# Supplementary Note: Mutations in a Two-Helix Minibinder Against a LysR-Family Helix-Turn-Helix Protein

The target is a bacterial regulatory helix-turn-helix protein of the LysR family, from Pseudomonadota.

Target sequence: MLSRRKLPSLNALRAFESAGRKLSFRAAADELGVTQGAIAQQVRALEEHLGVTLFQRLPRGLALTPEGANYLVNMTHAFDILTE

Starting minibinder sequence: EEEEEEEEEEDEELIKAVFKAFSYFSNALREIAKASGAFSEDDIKSFLKDLMPELIAWKKEIIKRRKKK

No laboratory affinity measurement supports anything below: structures and binding outcomes alike are computed predictions.

## E31N, I32L

Both mutations fall in binder helix 1. Glu31 has no steady contact with the target, while Ile32 sits against target Val52 and Tyr71. Predicted binding is essentially unchanged, and the starting design remains the best design so far. Asn31 only grazes target Asn74. Leu32 keeps Val52 and Tyr71 and adds Leu50 and Glu67, probably because one aliphatic side chain replaces another of equal size.

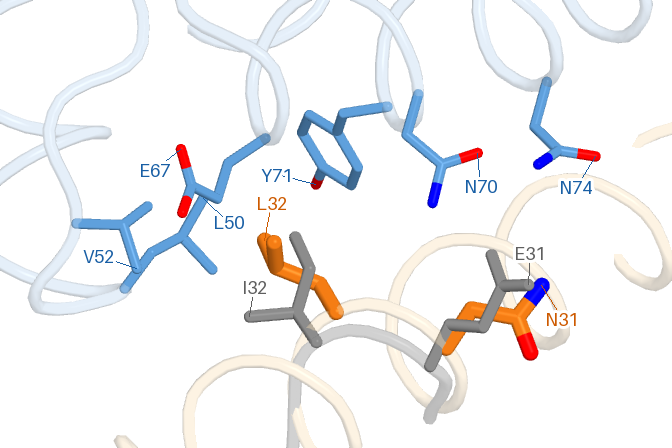
Close-up of I32L and E31N with target residues Leu50, Val52, Glu67, Asn70, Tyr71 and Asn74; the old side chains are gray, the new ones orange and the target's residues blue. Each close-up shows one of several predicted models, with close polar atoms joined by dashes; only those that persist from model to model count as bonds in the text.

## A17W, Y24H

In helix 1, Ala17 lightly touches target Ile81 and Leu82. Tyr24 lies against target Asn74, His77, Ala78 and Ile81. This double mutant is strongly disfavored by the calculation and is not carried forward. Neither new side chain can be placed reliably in the modelled complex. A likely factor is size at position 17, where a bulky indole replaces a methyl group, but the smaller, more polar His24 may contribute too.

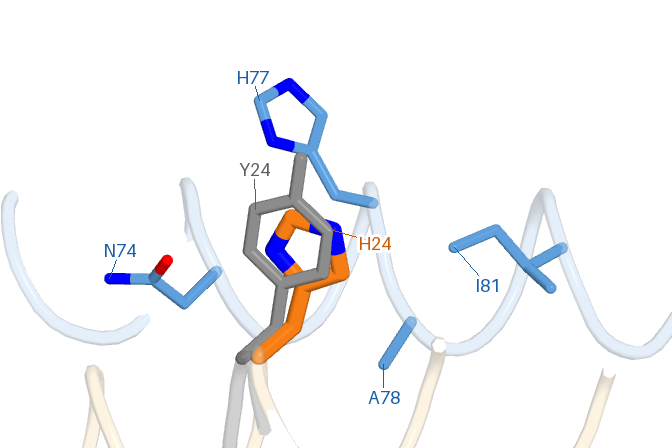
Close-up of Y24H with target residues Asn74, His77, Ala78 and Ile81.

## A35R, A38K, L55A

Ala35, near the end of helix 1, has no steady target contact. Ala38, in the loop, brushes target Leu50, and Leu55, in helix 2, brushes target Leu10 and Leu82. Predicted binding is improved, and the triple mutant becomes the best design so far. Arg35 now reaches the edge of target Glu67 and Asn70, Lys38 rests on target Gly51, and Ala55 keeps a slight touch on Leu10. Opposite charges on Arg35 and Glu67 may help, though the three mutations are not separated.

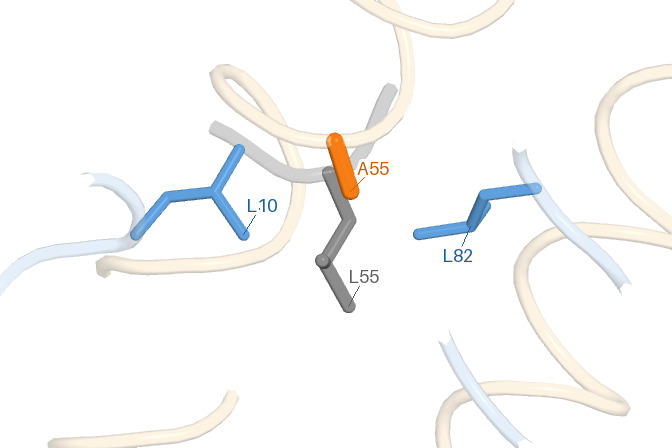
Close-up of L55A with target residues Leu10 and Leu82.

## F25L, K38R, W58F

Phe25, in helix 1, fills a nonpolar area formed by target Leu13, Met75, Ala78, Phe79 and Leu82. Lys38 covers target Gly51 from the loop. Trp58, in helix 2, contacts target Leu10, Arg14, Phe79, Leu82 and Thr83. The calculation rates this mutant about level with the best design so far, which is kept. Leu25 retains only Met75 and Ala78, Arg38 still covers Gly51, and Phe58 loses only Phe79. All three replacements preserve the general character of the side chain, which may be why the change is tolerated.

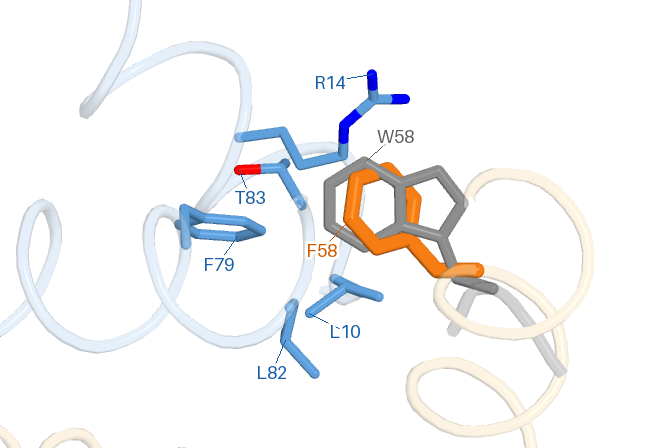
Close-up of W58F with target residues Leu10, Arg14, Phe79, Leu82 and Thr83.

## N27R, A28G

These neighbors lie in helix 1. Asn27 lightly touches target Asn74, and Ala28 sits against target Tyr71 and Asn74. The pair is favored by the calculation and is carried forward as the best design so far. Arg27 makes fuller contact with Asn74, whereas Gly28 makes less contact with both of its partners. The longer Arg side chain plausibly supplies the gain, but no variant here tests either mutation alone.

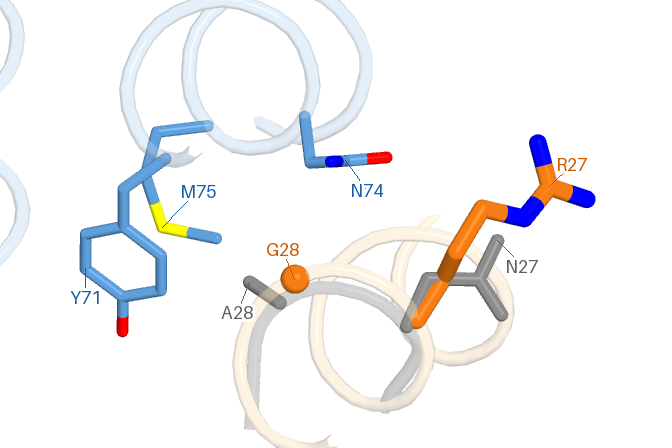
Close-up of A28G and N27R with target residues Tyr71, Asn74 and Met75.

## S46E, D50K

Early in helix 2, Ser46 brushes target Leu7, and Asp50 also rests on Leu7. With both mutations in place, predicted binding is improved, and this mutant is the new best design so far. Glu46 contacts Leu7 more fully, and Lys50 spreads over target Leu7, Pro8 and Ser9. Both new side chains are longer than the old ones, which probably lets them cover more of the target's loop; their separate shares are unknown.

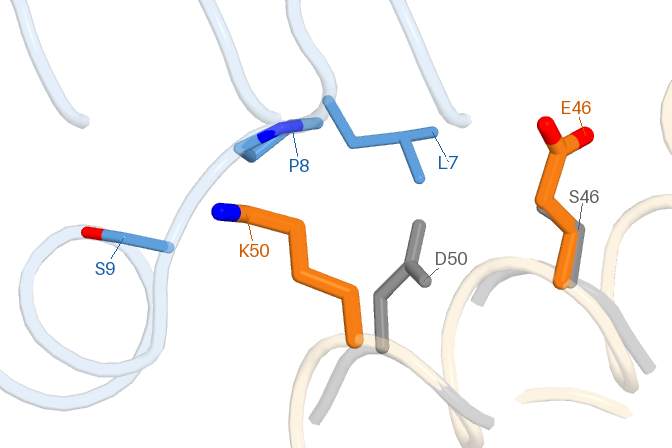
Close-up of D50K and S46E with target residues Leu7, Pro8 and Ser9.

## A17H, L51Q

Ala17, in helix 1, makes slight contact with target Ile81 and Leu82. Leu51, in helix 2, is held against target Leu10 and Leu13. Predicted binding is greatly reduced, so the best design so far stays in place. His17 settles on Ile81, while Gln51 contacts Ser9 and its side chain hydrogen-bonds to the backbone of Leu10. That new bond does not rescue the design; placing a polar amide where Leu met two nonpolar side chains is a likely cost, alongside whatever His17 contributes.

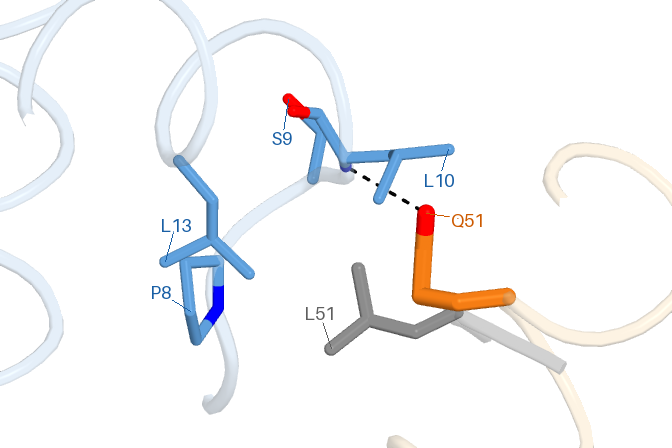
Close-up of L51Q with target residues Pro8, Ser9, Leu10 and Leu13.

## R27N, F47A

Arg27, in helix 1, lies on target Asn74. Phe47, in helix 2, contacts target Pro8, Leu13, Leu46 and His49. The double mutant is disfavored by the calculation, and neither mutation is kept. Asn27 still contacts Asn74 and now hydrogen-bonds to it, but Ala47 only skims Leu7 and Pro8. The lost aromatic surface at position 47 may matter, as may the lost length and charge at position 27.

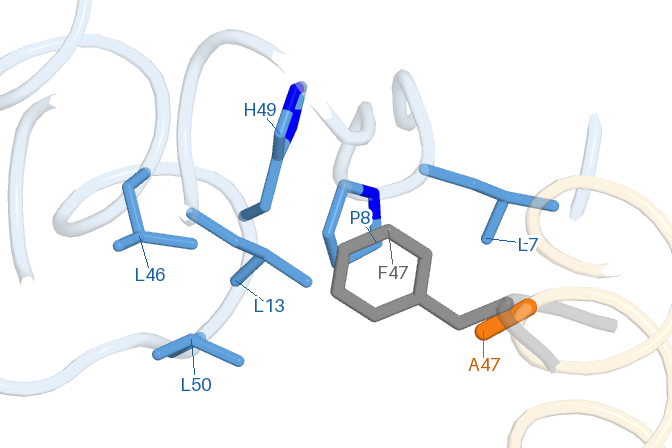
Close-up of F47A with target residues Leu7, Pro8, Leu13, Leu46, His49 and Leu50.

## F25A, E31D

Phe25 is surrounded by target Leu10, Leu13, Met75, Ala78, Phe79 and Leu82. Further along helix 1, Glu31 hydrogen-bonds to target Asn74. Predicted binding drops severely, and the best design so far is retained. Ala25 merely grazes Tyr71 and Met75, and Asp31 has no steady target contact. Loss of a large nonpolar side chain is the likelier main cost, although the shorter acid also gives up its hydrogen bond.

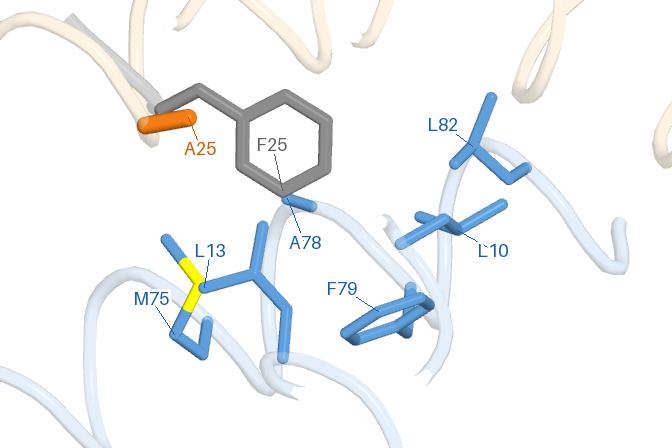
Close-up of F25A with target residues Leu10, Leu13, Met75, Ala78, Phe79 and Leu82.

## I32K, E46M

Ile32, in helix 1, nestles among target Leu50, Val52 and Tyr71, while Glu46, in helix 2, rests on target Leu7. The calculation strongly disfavors this combination, which is set aside. The model gives no dependable position for either new side chain. A charged Lys in place of Ile beside nonpolar residues is a reasonable explanation, but E46M is not excluded as a contributor.

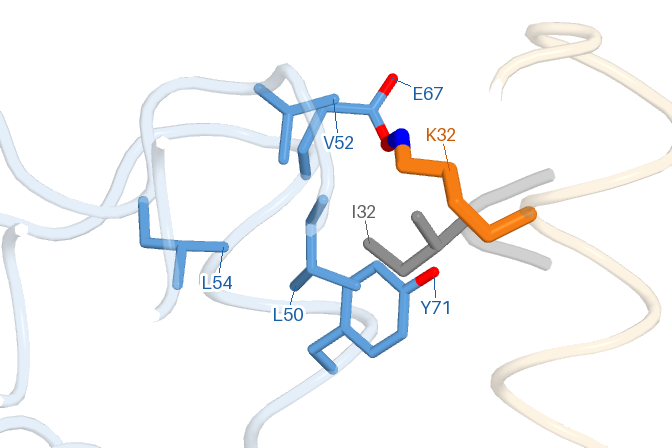
Close-up of I32K with target residues Leu50, Val52, Leu54, Glu67 and Tyr71.

## F25R, F39M

In the best design so far, Phe25 occupies the nonpolar area around target Leu10, Leu13, Met75, Ala78, Phe79 and Leu82. Phe39, in the loop, covers target His49 and Leu50. Predicted binding is much reduced, and both Phe residues are retained. Where the new side chains sit cannot be told with confidence. Arg25 would bring charge into nonpolar surroundings, a probable penalty, but the effect of F39M is not isolated.

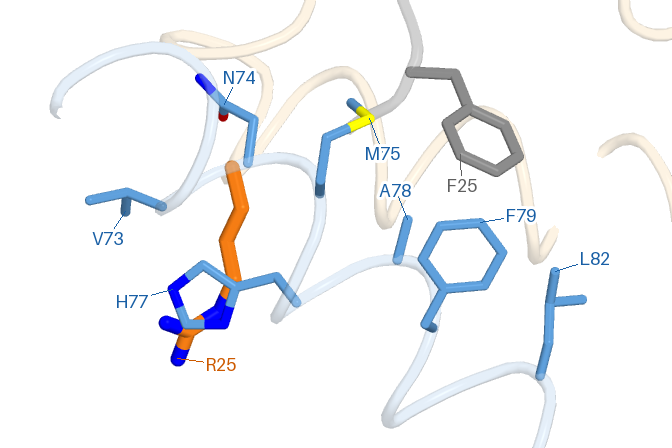
Close-up of F25R, with the variant laid onto the earlier design's pose, and target residues Val73, Asn74, Met75, His77, Ala78, Phe79 and Leu82.

## A21R, E54L

Ala21, in helix 1, fits against target Ala78, Ile81 and Leu82. Glu54, in helix 2, contacts target Ser9 and Leu10, and its side chain hydrogen-bonds to the backbone of Leu10. This mutant fares far worse in the calculation and is not adopted. The modelled positions of Arg21 and Leu54 are both unreliable. Two costs are plausible: a large charged group replacing a small one at position 21, and a nonpolar side chain that cannot make the hydrogen bond at position 54.

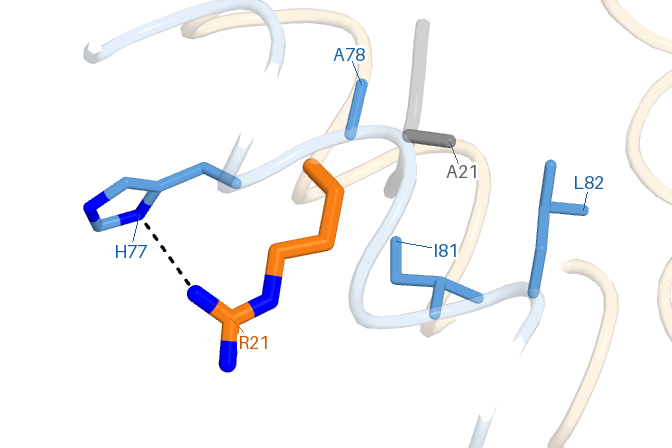
Close-up of A21R with target residues His77, Ala78, Ile81 and Leu82.

## L29G, I32W, K50P

Leu29 lies on target Tyr71, and Ile32, also in helix 1, contacts target Leu50, Val52 and Tyr71. Lys50, in helix 2, covers target Leu7, Pro8 and Ser9. Together the three mutations are strongly disfavored, leaving the best design so far as it was. No new side chain has a trustworthy modelled position. Gly and Pro both tend to destabilize helices, which could account for much of the loss, though the bulk of Trp32 may add to it.

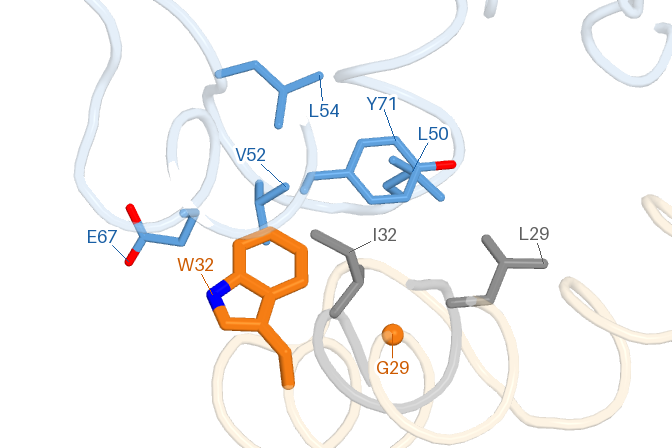
Close-up of I32W and L29G, with the variant laid onto the earlier design's pose, and target residues Leu50, Val52, Leu54, Glu67 and Tyr71.

## V18F, F39H

Val18, in helix 1, just reaches target Leu82. Phe39, in the loop, sits on target His49 and Leu50. Predicted binding falls sharply, and the mutant is dropped. Phe18 has no steady target contact. His39 keeps Leu50 and hydrogen-bonds to its backbone, but leaves His49; elsewhere, binder Arg35 loses target Glu67. Replacing Phe39 with a smaller, more polar ring may weaken the nonpolar contact, yet the contacts do not settle which mutation matters more.

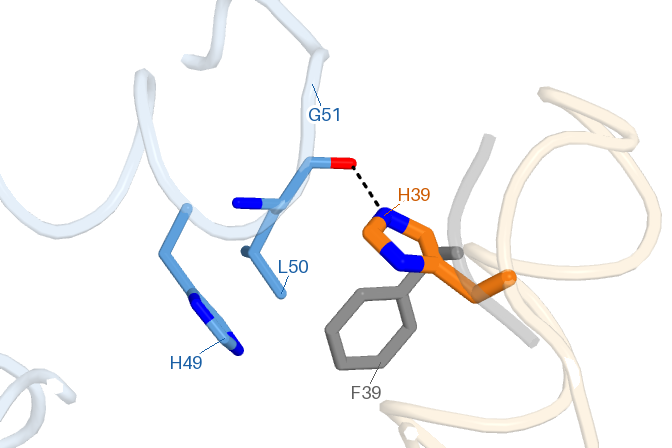
Close-up of F39H with target residues His49, Leu50 and Gly51.

## A21W, K50Y

Ala21 touches target Ala78, Ile81 and Leu82 from helix 1, and Lys50 spans target Leu7, Pro8 and Ser9 from helix 2. The calculation puts this mutant far below the best design so far, which carries on unchanged. Trp21 contacts Ala78 and Leu82 but not Ile81, and Tyr50 keeps only Leu7. Binder Phe25 also loses Phe79 and Leu82. Trp is probably too large for position 21, with the reduced loop coverage by Tyr50 a possible second cost.

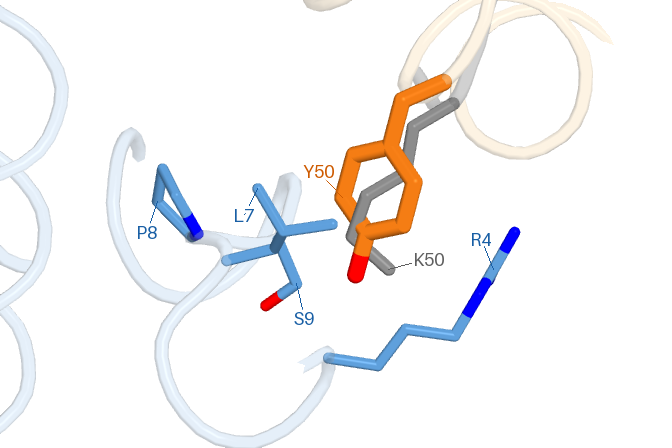
Close-up of K50Y with target residues Arg4, Leu7, Pro8 and Ser9.

## W58F, K69Q

Trp58, in helix 2, contacts target Leu10, Arg14, Phe79, Leu82 and Thr83. Lys69, at the binder's C-terminal end, has no steady target contact. Predicted binding is improved, and the pair enters the best design so far. Phe58 keeps every partner except Phe79, and Gln69 remains free of the target. The smaller aromatic ring may fit better, but the contacts do not show why, and K69Q is not tested separately.

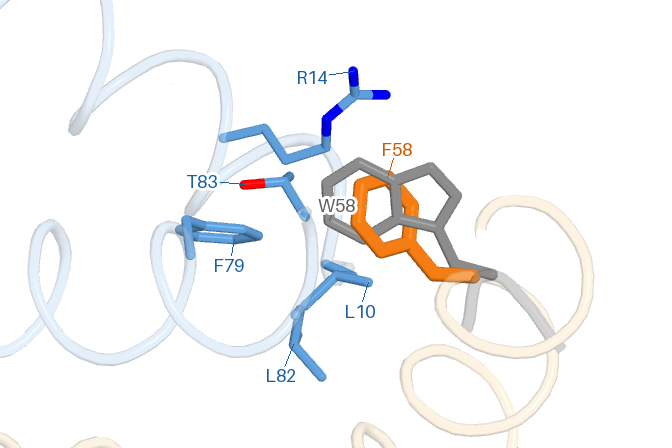
Close-up of W58F with target residues Leu10, Arg14, Phe79, Leu82 and Thr83.

## A17L, S36G

Ala17 grazes target Ile81 and Leu82 from helix 1. In the loop, the side chain of Ser36 hydrogen-bonds to the backbone of target Leu50. The calculation disfavors this mutant, and the previous residues are kept. Leu17 makes firmer contact with Ile81, Gly36 has no steady target contact, and binder Phe39 loses His49. Gly has no side chain with which to replace the Ser hydrogen bond, a possible cost that cannot be separated from the added bulk at position 17.

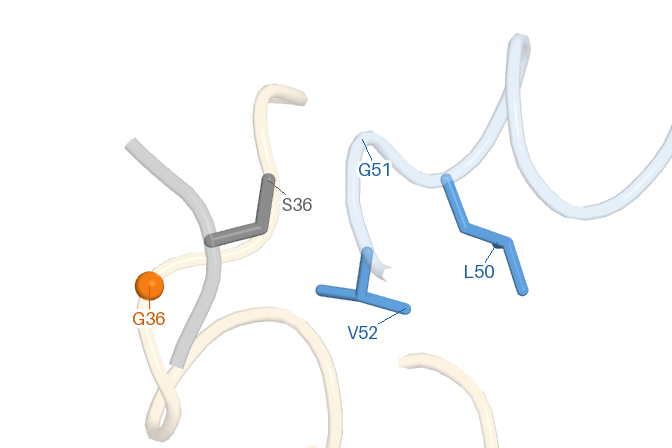
Close-up of S36G with target residues Leu50, Gly51 and Val52.

## S23K, I32L, F47A

Ser23, in helix 1, has no steady target contact. Ile32 touches target Leu50, Val52 and Tyr71, and Phe47, in helix 2, touches target Pro8, Leu46 and His49. Predicted binding is practically unchanged, so the best design so far is kept. Lys23 still misses the target, Leu32 loses Val52, and Ala47 retains only Pro8. The conservative change at position 32 is probably mild. The contacts do not explain why the loss of the Phe47 ring goes unpunished here; another of the mutations may compensate.

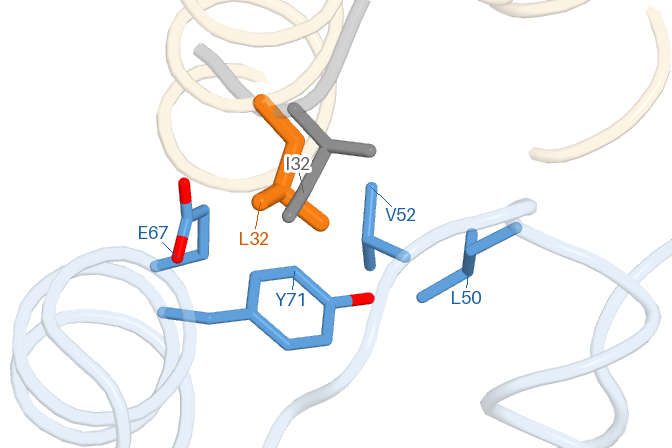
Close-up of I32L with target residues Leu50, Val52, Glu67 and Tyr71.

## L29I, E46I

Leu29, in helix 1, rests on target Tyr71, and Glu46, in helix 2, rests on target Leu7. This mutant scores neither clearly better nor clearly worse, and it is not carried forward. Ile29 lightly touches Leu50 and Tyr71, while Ile46 only brushes Leu7. Binder Phe39 and Asp43 gain target Leu2, as other loop contacts are lost. Leu and Ile are alike in size and polarity, which probably makes the change at position 29 easy to absorb.

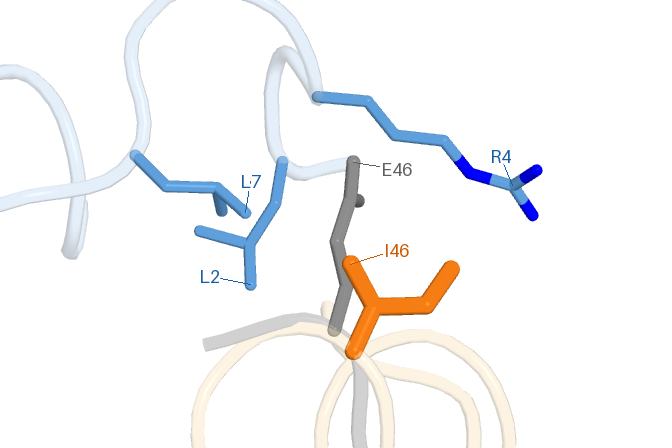
Close-up of E46I with target residues Leu2, Arg4 and Leu7.

## The best design

The best design combines A35R, A38K, L55A, N27R, A28G, S46E, D50K, W58F and K69Q. Its predicted binding is far better than that of the starting design, and its modelled interface is confident.

Best design sequence: EEEEEEEEEEDEELIKAVFKAFSYFSRGLREIAKRSGKFSEDDIKEFLKKLMPEAIAFKKEIIKRRKKQ

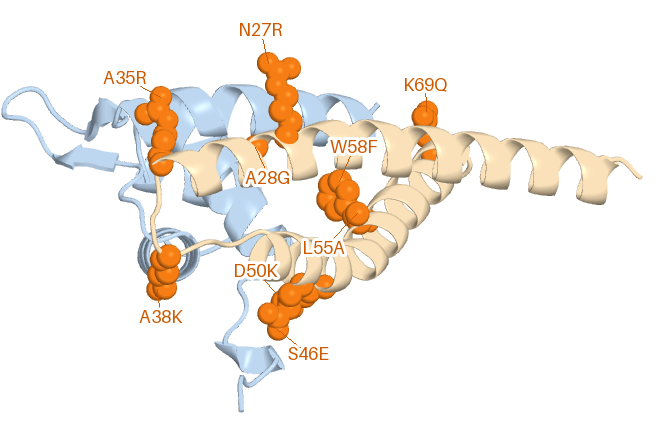
The whole final complex, with the target pale blue, the binder pale orange and the side chains that differ from the start shown as orange spheres.

## What this target wants from a binder

The predictions favor a nonpolar center flanked by longer polar and charged side chains. At binder position 25, Phe fills the area around target Leu10, Leu13, Met75, Ala78, Phe79 and Leu82; Leu is tolerated in combination, but the mutants with Ala or Arg fare far worse. Position 32 accepts Ile or Leu, whereas Lys and Trp appear only in strongly disfavored mutants. Leu is the safer choice at position 51, and an aromatic residue suits position 58, where Phe is at least as acceptable as Trp.

Small residues are favored where helix 1 passes target Ile81 and Leu82. Every mutant that enlarges Ala17 or Ala21 is disfavored, although each carries a second mutation. Phe at position 39 also looks worth keeping, with the same caution. Phe47 is less certain: its loss accompanies a poorer prediction once and no change another time.

Around this center, Arg35 forms a salt bridge with target Glu67, Arg27 lies on Asn74, and Lys38 covers Gly51. Lys50 spans Leu7, Pro8 and Ser9, and Pro or Tyr there coincides with large predicted losses. Glu54 is best left able to hydrogen-bond to the backbone of Leu10. Position 46 is ambiguous, since Glu arrives with an improvement but Ile is tolerated. What the predictions most consistently advise against is charge in the nonpolar center, bulk at positions 17 and 21, and helix-breaking residues within the helices that form the interface.